Client: My target is the ApaG protein from Anaeromyxobacter dehalogenans: MSTAVTEGIEVTVRSTFRPERSEPGRFLFSYSVRVVNQGEAPAQLVSRHWIIVDANGEREEVVGDGVVGQQPHLEPGEHFEYTSFCVLKTPHGSMRGTYRMVRDDGQAFDATIAPFPLVVPGSLN

My starting binder is this nanobody: QLQLVESGGGLVQAGGSMRLSCAASRNIDFFQSGWHRQAPGKQRELVAKIIIEVINYADSVKGRFTISRDNTKNTVYLQMNSLKVEDTAVYYCAAFNDRTDETYWGQGTQVTVSS

Modelled complex:
């Protein structure tokens, strides 16, 4: 689990290993994201940038518009939740990144997604 | 590439039931898939979605609609019960995969609920 607040935007992520969807060399994790606008002005999530690192140090980046086919516009006090997944070749790694947020006046900022682990239970021994 | 084909729409009386089907051309288990709808003059809105074991419904349909998935048939269903006139819309099947940055929409099926 990780949490960070940037310019009033709270991003919280929780990951879960999915053994029923995994096999040796292909470890699937689901991650659930909650984005809360704790600030005083609206903001729209317009794009995502993920950095994924596995136990071999191999790095992958994902950049795309929105999240799960949406670009949520959050009024003060509103939140948005979604779930997605990540597959690693190793039984552990990490994810981090940013969401590009845009205010109604066109000003933009990147909301931090604080680093969170992807771990098969017992694999960090 | 992924094709989504909806079926099951049509005309139904208020209080009735209808089941929509969305056949995918390949496995969609790792997609967020589900149903959106668009009534005349309104924006498209989420109705129900499913990814892995997580299911969510729009508040307006909770308790009346049920989404399900048959991975052996690559098909997503929407069972609609206790239909209301305000459920009238074009219903679209959708599948999204944020990991691969893939987005697919079906062509839509009309659901018309008469009083």
């Amino acid at each position: 689990m990780s949490t960070a607040v940037t310019e009033g935007i709270e991003v919280t992520v929780r990951s879960t290993f999915r053994p029923e969807r995994s096999e040796p060399g292909r470890f699937l994790f689901s991650y659930s994201v909650r984005v809360v606008n704790q600030g005083e002005a609206p903001a729209q999530l317009v794009s995502r940038h993920w950095i994924i690192v596995d136990a071999n140090g191999e790095r992958e980046e994902v950049v795309g518009d929105g999240v799960v086919g949406q670009q949520p516009h959050l009024e003060p006090g509103e939140h948005f939740e979604y779930t997605s997944f990540c597959v690693l070749k190793t039984p552990h790694g990490s994810m981090r990144g940013t969401y590009r947020m845009v205010r109604d006046d066109g000003q933009a900022f990147d909301a931090t997604i604080a680093p969170f682990p992807l771990v098969v239970p017992g694999s960090l021994n | 590439q992924l094709q989504l084909v909806e079926s099951g729409g049509g005309l139904v009386q208020a209080g009735g039931s209808m089941r929509l089907s969305c056949a995918a051309s390949r496995n969609i288990d790792f997609f967020q898939s589900g149903w959106h709808r668009q009534a005349p003059g309104k924006q498209r809105e989420l109705v129900a979605k499913i990814i892995i074991e997580v299911i969510n419904y729009a508040d307006s349909v909770k308790g009346r609609f049920t989404i399900s998935r048959d991975n052996t048939k690559n098909t997503v269903y929407l069972q609609m019960n206790s239909l209301k006139v305000e459920d009238t819309a074009v219903y679209y099947c959708a599948a999204f995969n944020d990991r691969t940055d893939e987005t697919y929409w079906g062509q839509g099926t009309q659901v018309t609920v008469s009083s």

How does it sit on the target?

Consultant: It has no reliable predicted pose. All structures and outcomes here are computed, and none is measured in an assay. Residues are numbered sequentially along each chain, without an antibody scheme.

Client: I'm worried that F to L at position 30 and I to M at position 51 might wreck binding. Should I be?

Consultant: No, predicted binding improves greatly. The binder now settles against the target's strands, with its L30 in CDR1 on target L28 and F85, and its M51 in CDR2 along target T83, S84 and F85. These nonpolar side chains probably fit the patch better, though neither edit can take the credit alone. This design becomes the running best.

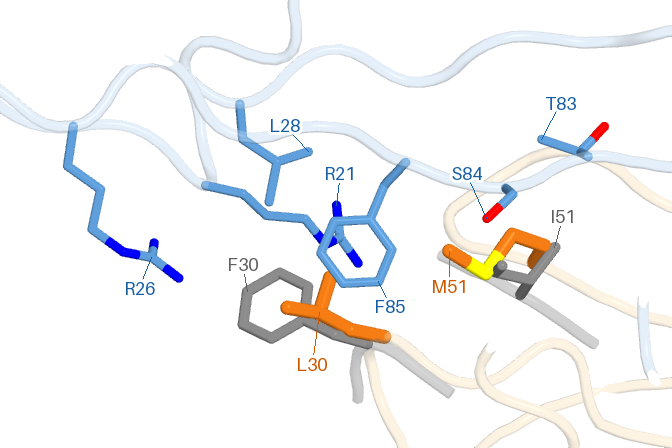
F to L at position 30 and I to M at position 51 near target L28, T83 and F85, with old side chains gray, new ones orange and target residues blue. The close-ups each come from a single predicted structure, whose polar contacts are dashed; the discussion ignores those that don't recur across predictions.

Client: Does binding survive D to N at position 101 intact?

Consultant: Yes, it is predicted to stay about the same. This CDR3 residue trades a salt bridge with target R48 for hydrogen bonds to R48 and the target's V63 backbone. The exchange seems even, and the running best stands.

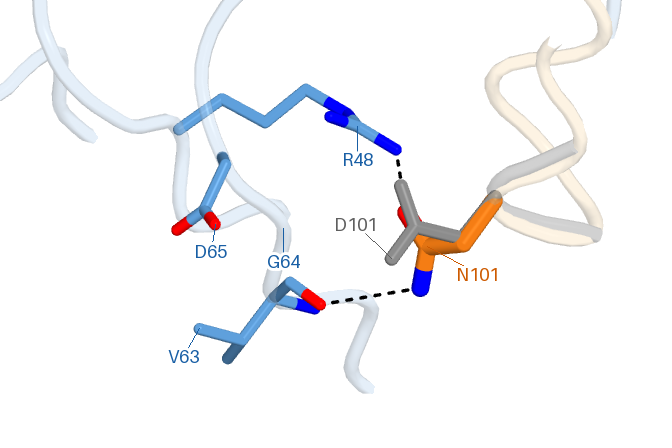
D to N at position 101, beside target R48 and V63.

Client: Evaluate D to G at position 29, F to T at position 96 and R to T at position 99 against the running best.

Consultant: This design probably underperforms it by far, and has no dependable pose. In the running best, binder D29 and R99 form salt bridges with target R21 and E60 respectively. Binder R99 also leans on target F85, and binder F96 covers target V68 and G69. The edits remove charge and bulk together, so I can't say which loss matters most.

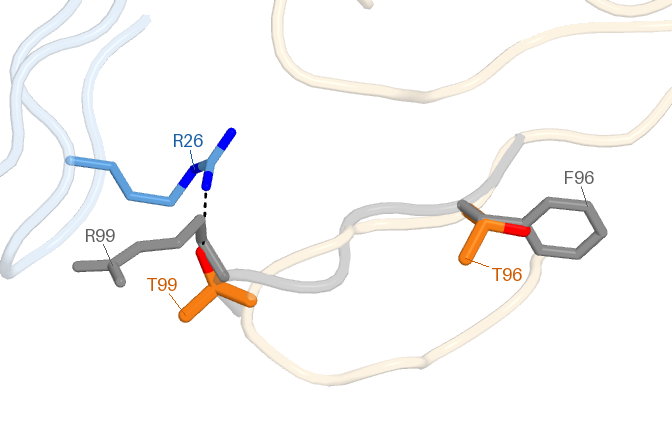
R to T at position 99 and F to T at position 96, with the old binder laid onto the new pose and target R26 drawn.

Client: How would you characterise the impact on the bound state of M to F at position 51, I to L at position 52 and V to D at position 54?

Consultant: The modelled bound state is destabilised. In CDR2, F51 touches the same stretch as methionine, L52 keeps target R21 but loses R18, and D54 hydrogen bonds to target T83 where valine rests against it. The rigid ring or the added charge may fit poorly, but the contacts don't single out a cause.

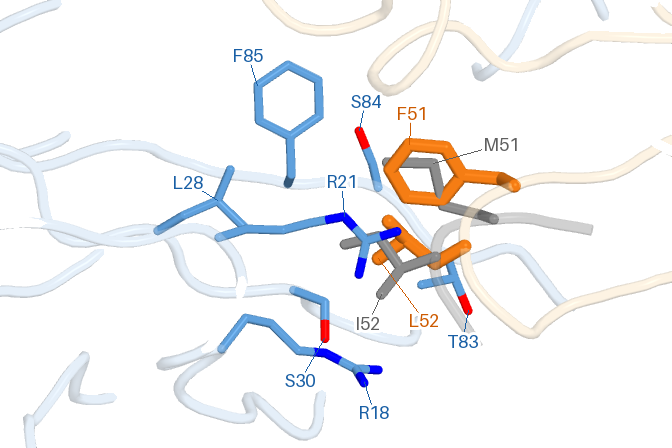
M to F at position 51 and I to L at position 52, with target R18, R21, T83 and F85.

Client: Should I worry that Q to V at position 32 and S to V at position 33 might wreck binding?

Consultant: Yes, binding is predicted to worsen sharply. Binder V32 still touches target V68 but lacks glutamine's hydrogen bond to the target's T83 backbone, and binder I52 comes away from target R18 and R21. Neither residue at position 33 has a lasting target contact, so any effect there is presumably indirect.

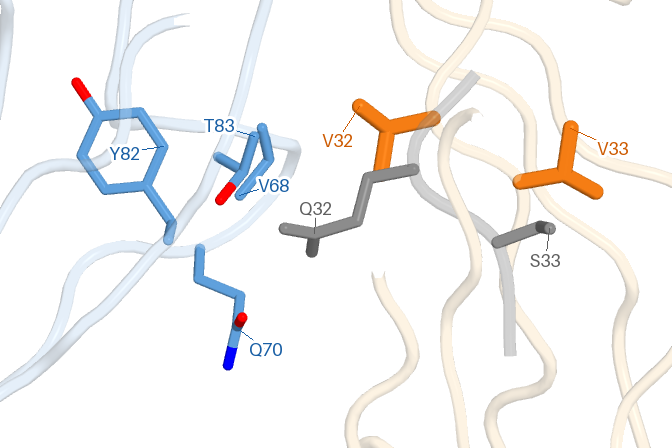
Q to V at position 32 and S to V at position 33, with target V68, Q70 and T83.

Client: Does binding come through D to Y at position 98 intact?

Consultant: No, it is predicted to weaken severely, leaving no trustworthy pose. Binder D98 in CDR3 nestles against target R48, V67 and V68. It forms a salt bridge with R48, bonds to it through its own backbone, and hydrogen bonds to the V68 backbone. Tyrosine lacks the charge and is probably too large for that space.

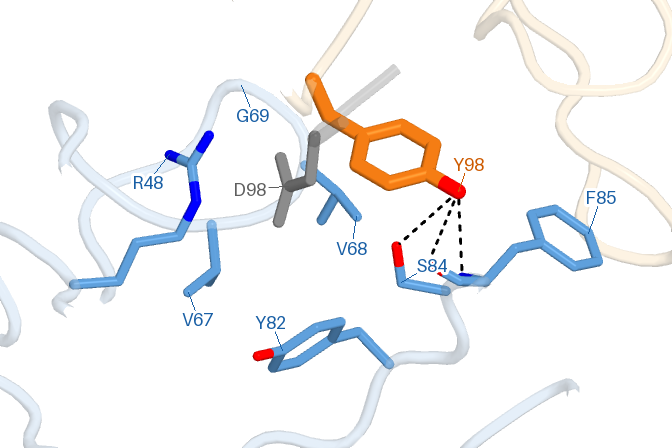
D to Y at position 98, with target R48, V67 and V68.

Client: How does a design with Q to V at position 32 and D to N at position 101 compare with the running best?

Consultant: It probably underperforms. Binder N101 again swaps the salt bridge for hydrogen bonds to target R48 and V63. That edit alone is about neutral, which points to V32 as the cost in this setting, perhaps through the lost bond to the target's T83 backbone.

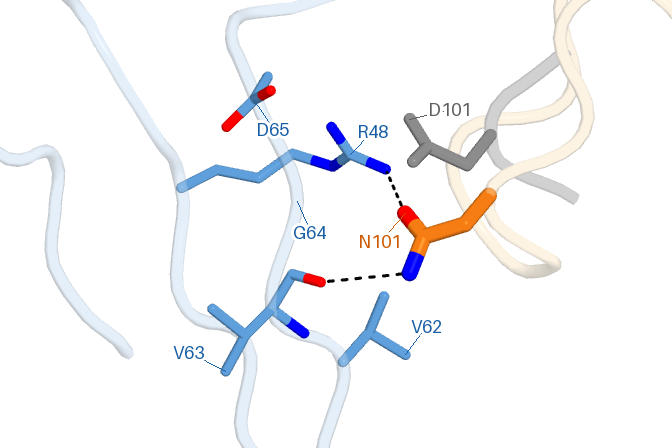
D to N at position 101, with target R48, V62 and V63.

Client: What happens to the bound state with Q to V at position 32, I to L at position 52 and V to S at position 54?

Consultant: It is predicted to be slightly stabilised. Binder V32 stays on target V68, again without the backbone bond, and binder L52 keeps the packing on target R18 and R21. Binder S54 replaces a nonpolar contact with a hydrogen bond to target T83, and binder R69 no longer sits near the like charge of target R21. These changes may offset the lost bond. All three edits carry forward into the running best.

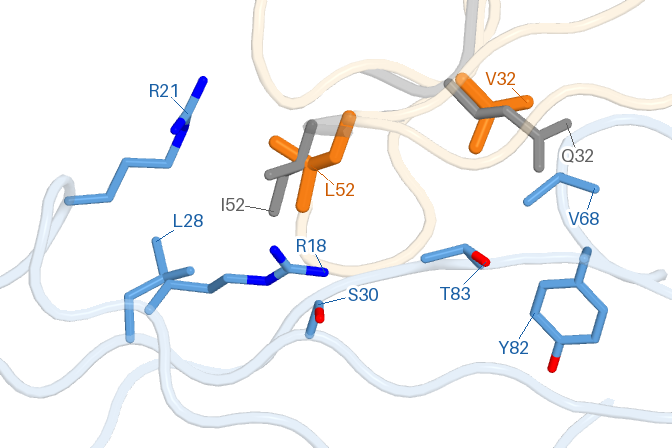
I to L at position 52 and Q to V at position 32, with target R18, R21, V68 and T83.

Client: I'm worried about D to W at position 29, K to L at position 49 and E to W at position 53. Should I be?

Consultant: Yes, predicted binding is much worse. Binder D29 and E53 give up salt bridges with target R21 and R18 respectively, while binder L49 touches target V68 in place of lysine's bond to the target's E81 backbone. Binder W29 lies on R21, and W53 spreads over a patch including target R18, E20, L28 and F85. Broad contact apparently can't replace the polar pairings.

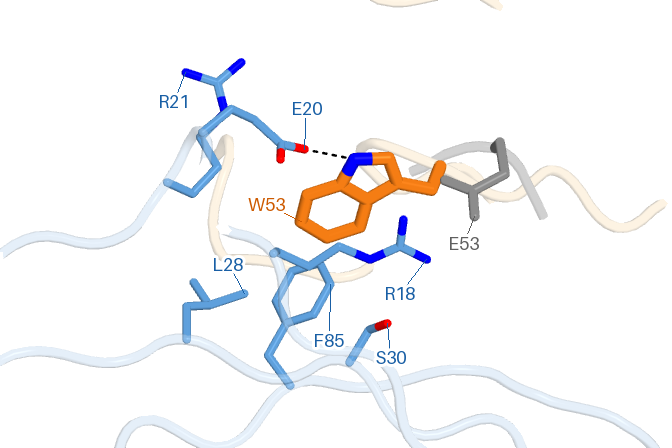
E to W at position 53, with target R18, E20, R21, L28 and F85.

Client: Does binding survive L to Y at position 30 and L to E at position 52 intact?

Consultant: No, it weakens greatly in the prediction. Binder Y30 keeps target L28 and F85 and adds a hydrogen bond to target R26, while binder E52 forms salt bridges with target R18 and R21. However, binder M51 loses target T83 and F85, and the binder's own R26 nears the target's R26. The new polar contacts may come at the price of poorer seating and charge repulsion.

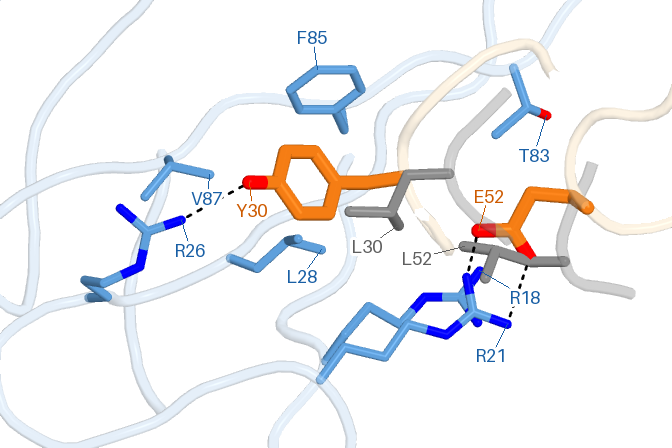
L to Y at position 30 and L to E at position 52, with target R18, R21, R26, L28 and F85.

Client: Evaluate V to Q at position 32 and E to Y at position 53 against the running best.

Consultant: This design probably falls far below it. Binder Q32 touches target V68 without regaining its backbone bond. Binder Y53 rests on target R18 and E20 and hydrogen bonds to E20, but the R18 salt bridge is gone, and binder L52 leaves target R18 and R21. As with tryptophan, losing the charge at position 53 is a plausible cause, though it isn't isolated.

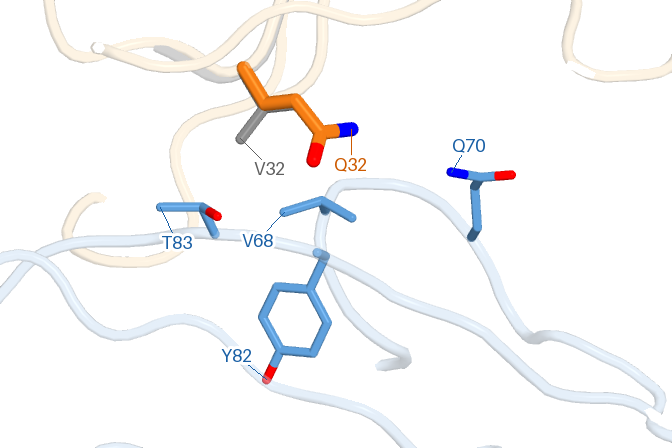
V to Q at position 32, with target V68, Q70 and T83.

Client: How would you characterise the impact of D to N at position 101 on the current bound state?

Consultant: The computed bound state is slightly stabilised. The salt bridge again gives way to hydrogen bonds with target R48 and the V63 backbone, and here binder K49 gains a hydrogen bond to target Q70. That may be why a previously neutral edit helps a little in this setting. It joins the running best.

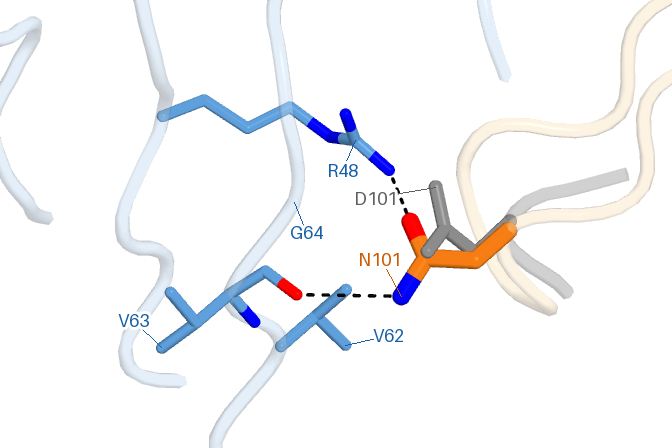
D to N at position 101, near target R48, V63 and G64.

Client: Should I fear for binding with D to M at position 98?

Consultant: Yes, it is expected to worsen drastically, and the pose becomes uncertain. Methionine is flexible and could in principle pack on target V67 and V68, but it can't reproduce aspartate's salt bridge with target R48. That suggests the site needs polar chemistry as well as fit.

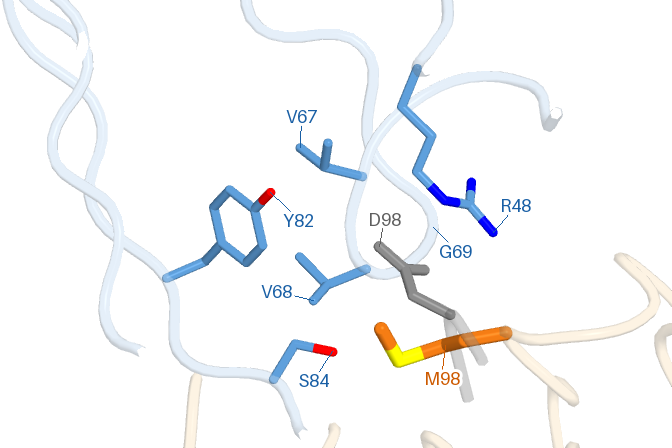
D to M at position 98, with target R48, V67 and V68.

Client: Does binding stay intact with D to F at position 98?

Consultant: No, predicted binding drops steeply, and no clear pose emerges. The ring offers neither a charge for target R48 nor a polar partner for the target's V68 backbone, which probably explains the loss.

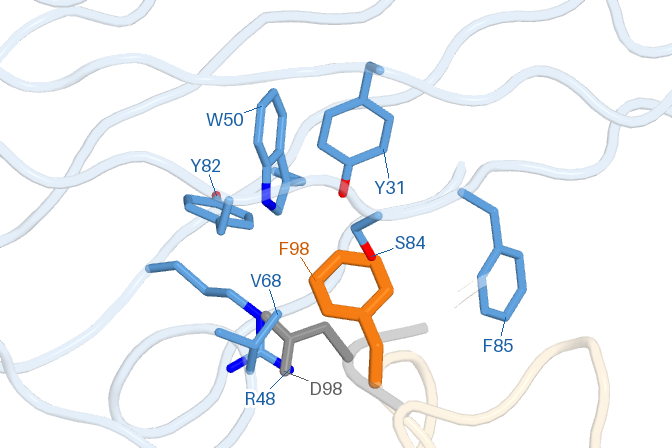
D to F at position 98, with target R48, W50 and V68.

Client: How do L to Y at position 30, E to G at position 53 and D to Y at position 98 fare against the running best?

Consultant: They probably underperform it by a wide margin, and the binder can't be placed with confidence. The edits alter the leucine lying on target L28 and F85 and remove the acids paired with target R18 and R48. Binder Y98 alone is enough to lose the pose in an earlier design, so this says little about the other two edits.

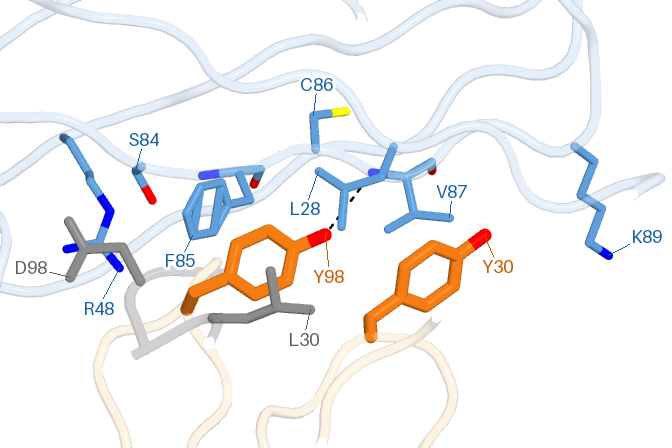
D to Y at position 98 and L to Y at position 30, with target L28, R48 and F85.

Client: Which design is best overall?

Consultant: The one carrying L30, V32, M51, L52, S54 and N101: QLQLVESGGGLVQAGGSMRLSCAASRNIDLFVSGWHRQAPGKQRELVAKIMLESINYADSVKGRFTISRDNTKNTVYLQMNSLKVEDTAVYYCAAFNDRTNETYWGQGTQVTVSS

It has a confidently modelled interface and is predicted to bind far better than the start.

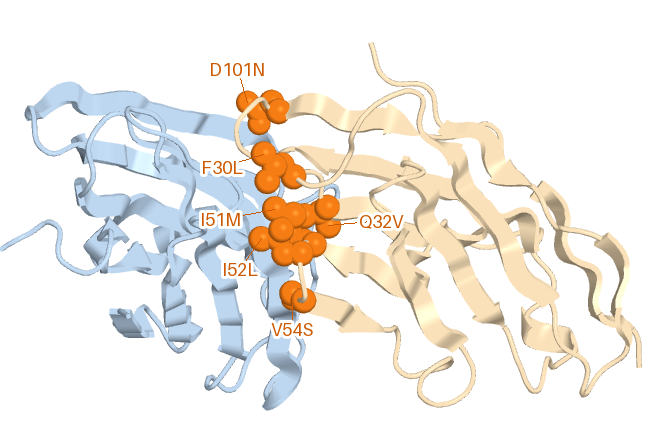
The whole final complex, with the target pale blue, the binder pale orange and side chains that differ from the start as orange spheres.

Client: What does this target want from a binder?

Consultant: The predictions favor nonaromatic, nonpolar side chains on the strand surface around target L28 and F85, supplied by binder L30 and M51. Binder V32 and F96 cover the target loop at V68.

Around that packing, they favor matched charges. The clearest case is binder D98 against target R48. Binder D29, E53 and R99 pair with target R21, R18 and E60 respectively, although their support comes only from combined edits. Smaller gains come with N101 and, as a group, with V32, an aliphatic L52 and a small polar S54.

The predictions argue against large uncharged residues at binder position 98. Designs that introduce aromatics at 29, 30, 51 or 53, or acids at 52 or 54, also fare worse, always alongside other edits. Extra contacts seem to be worth little when the existing packing and salt bridges are lost along the way.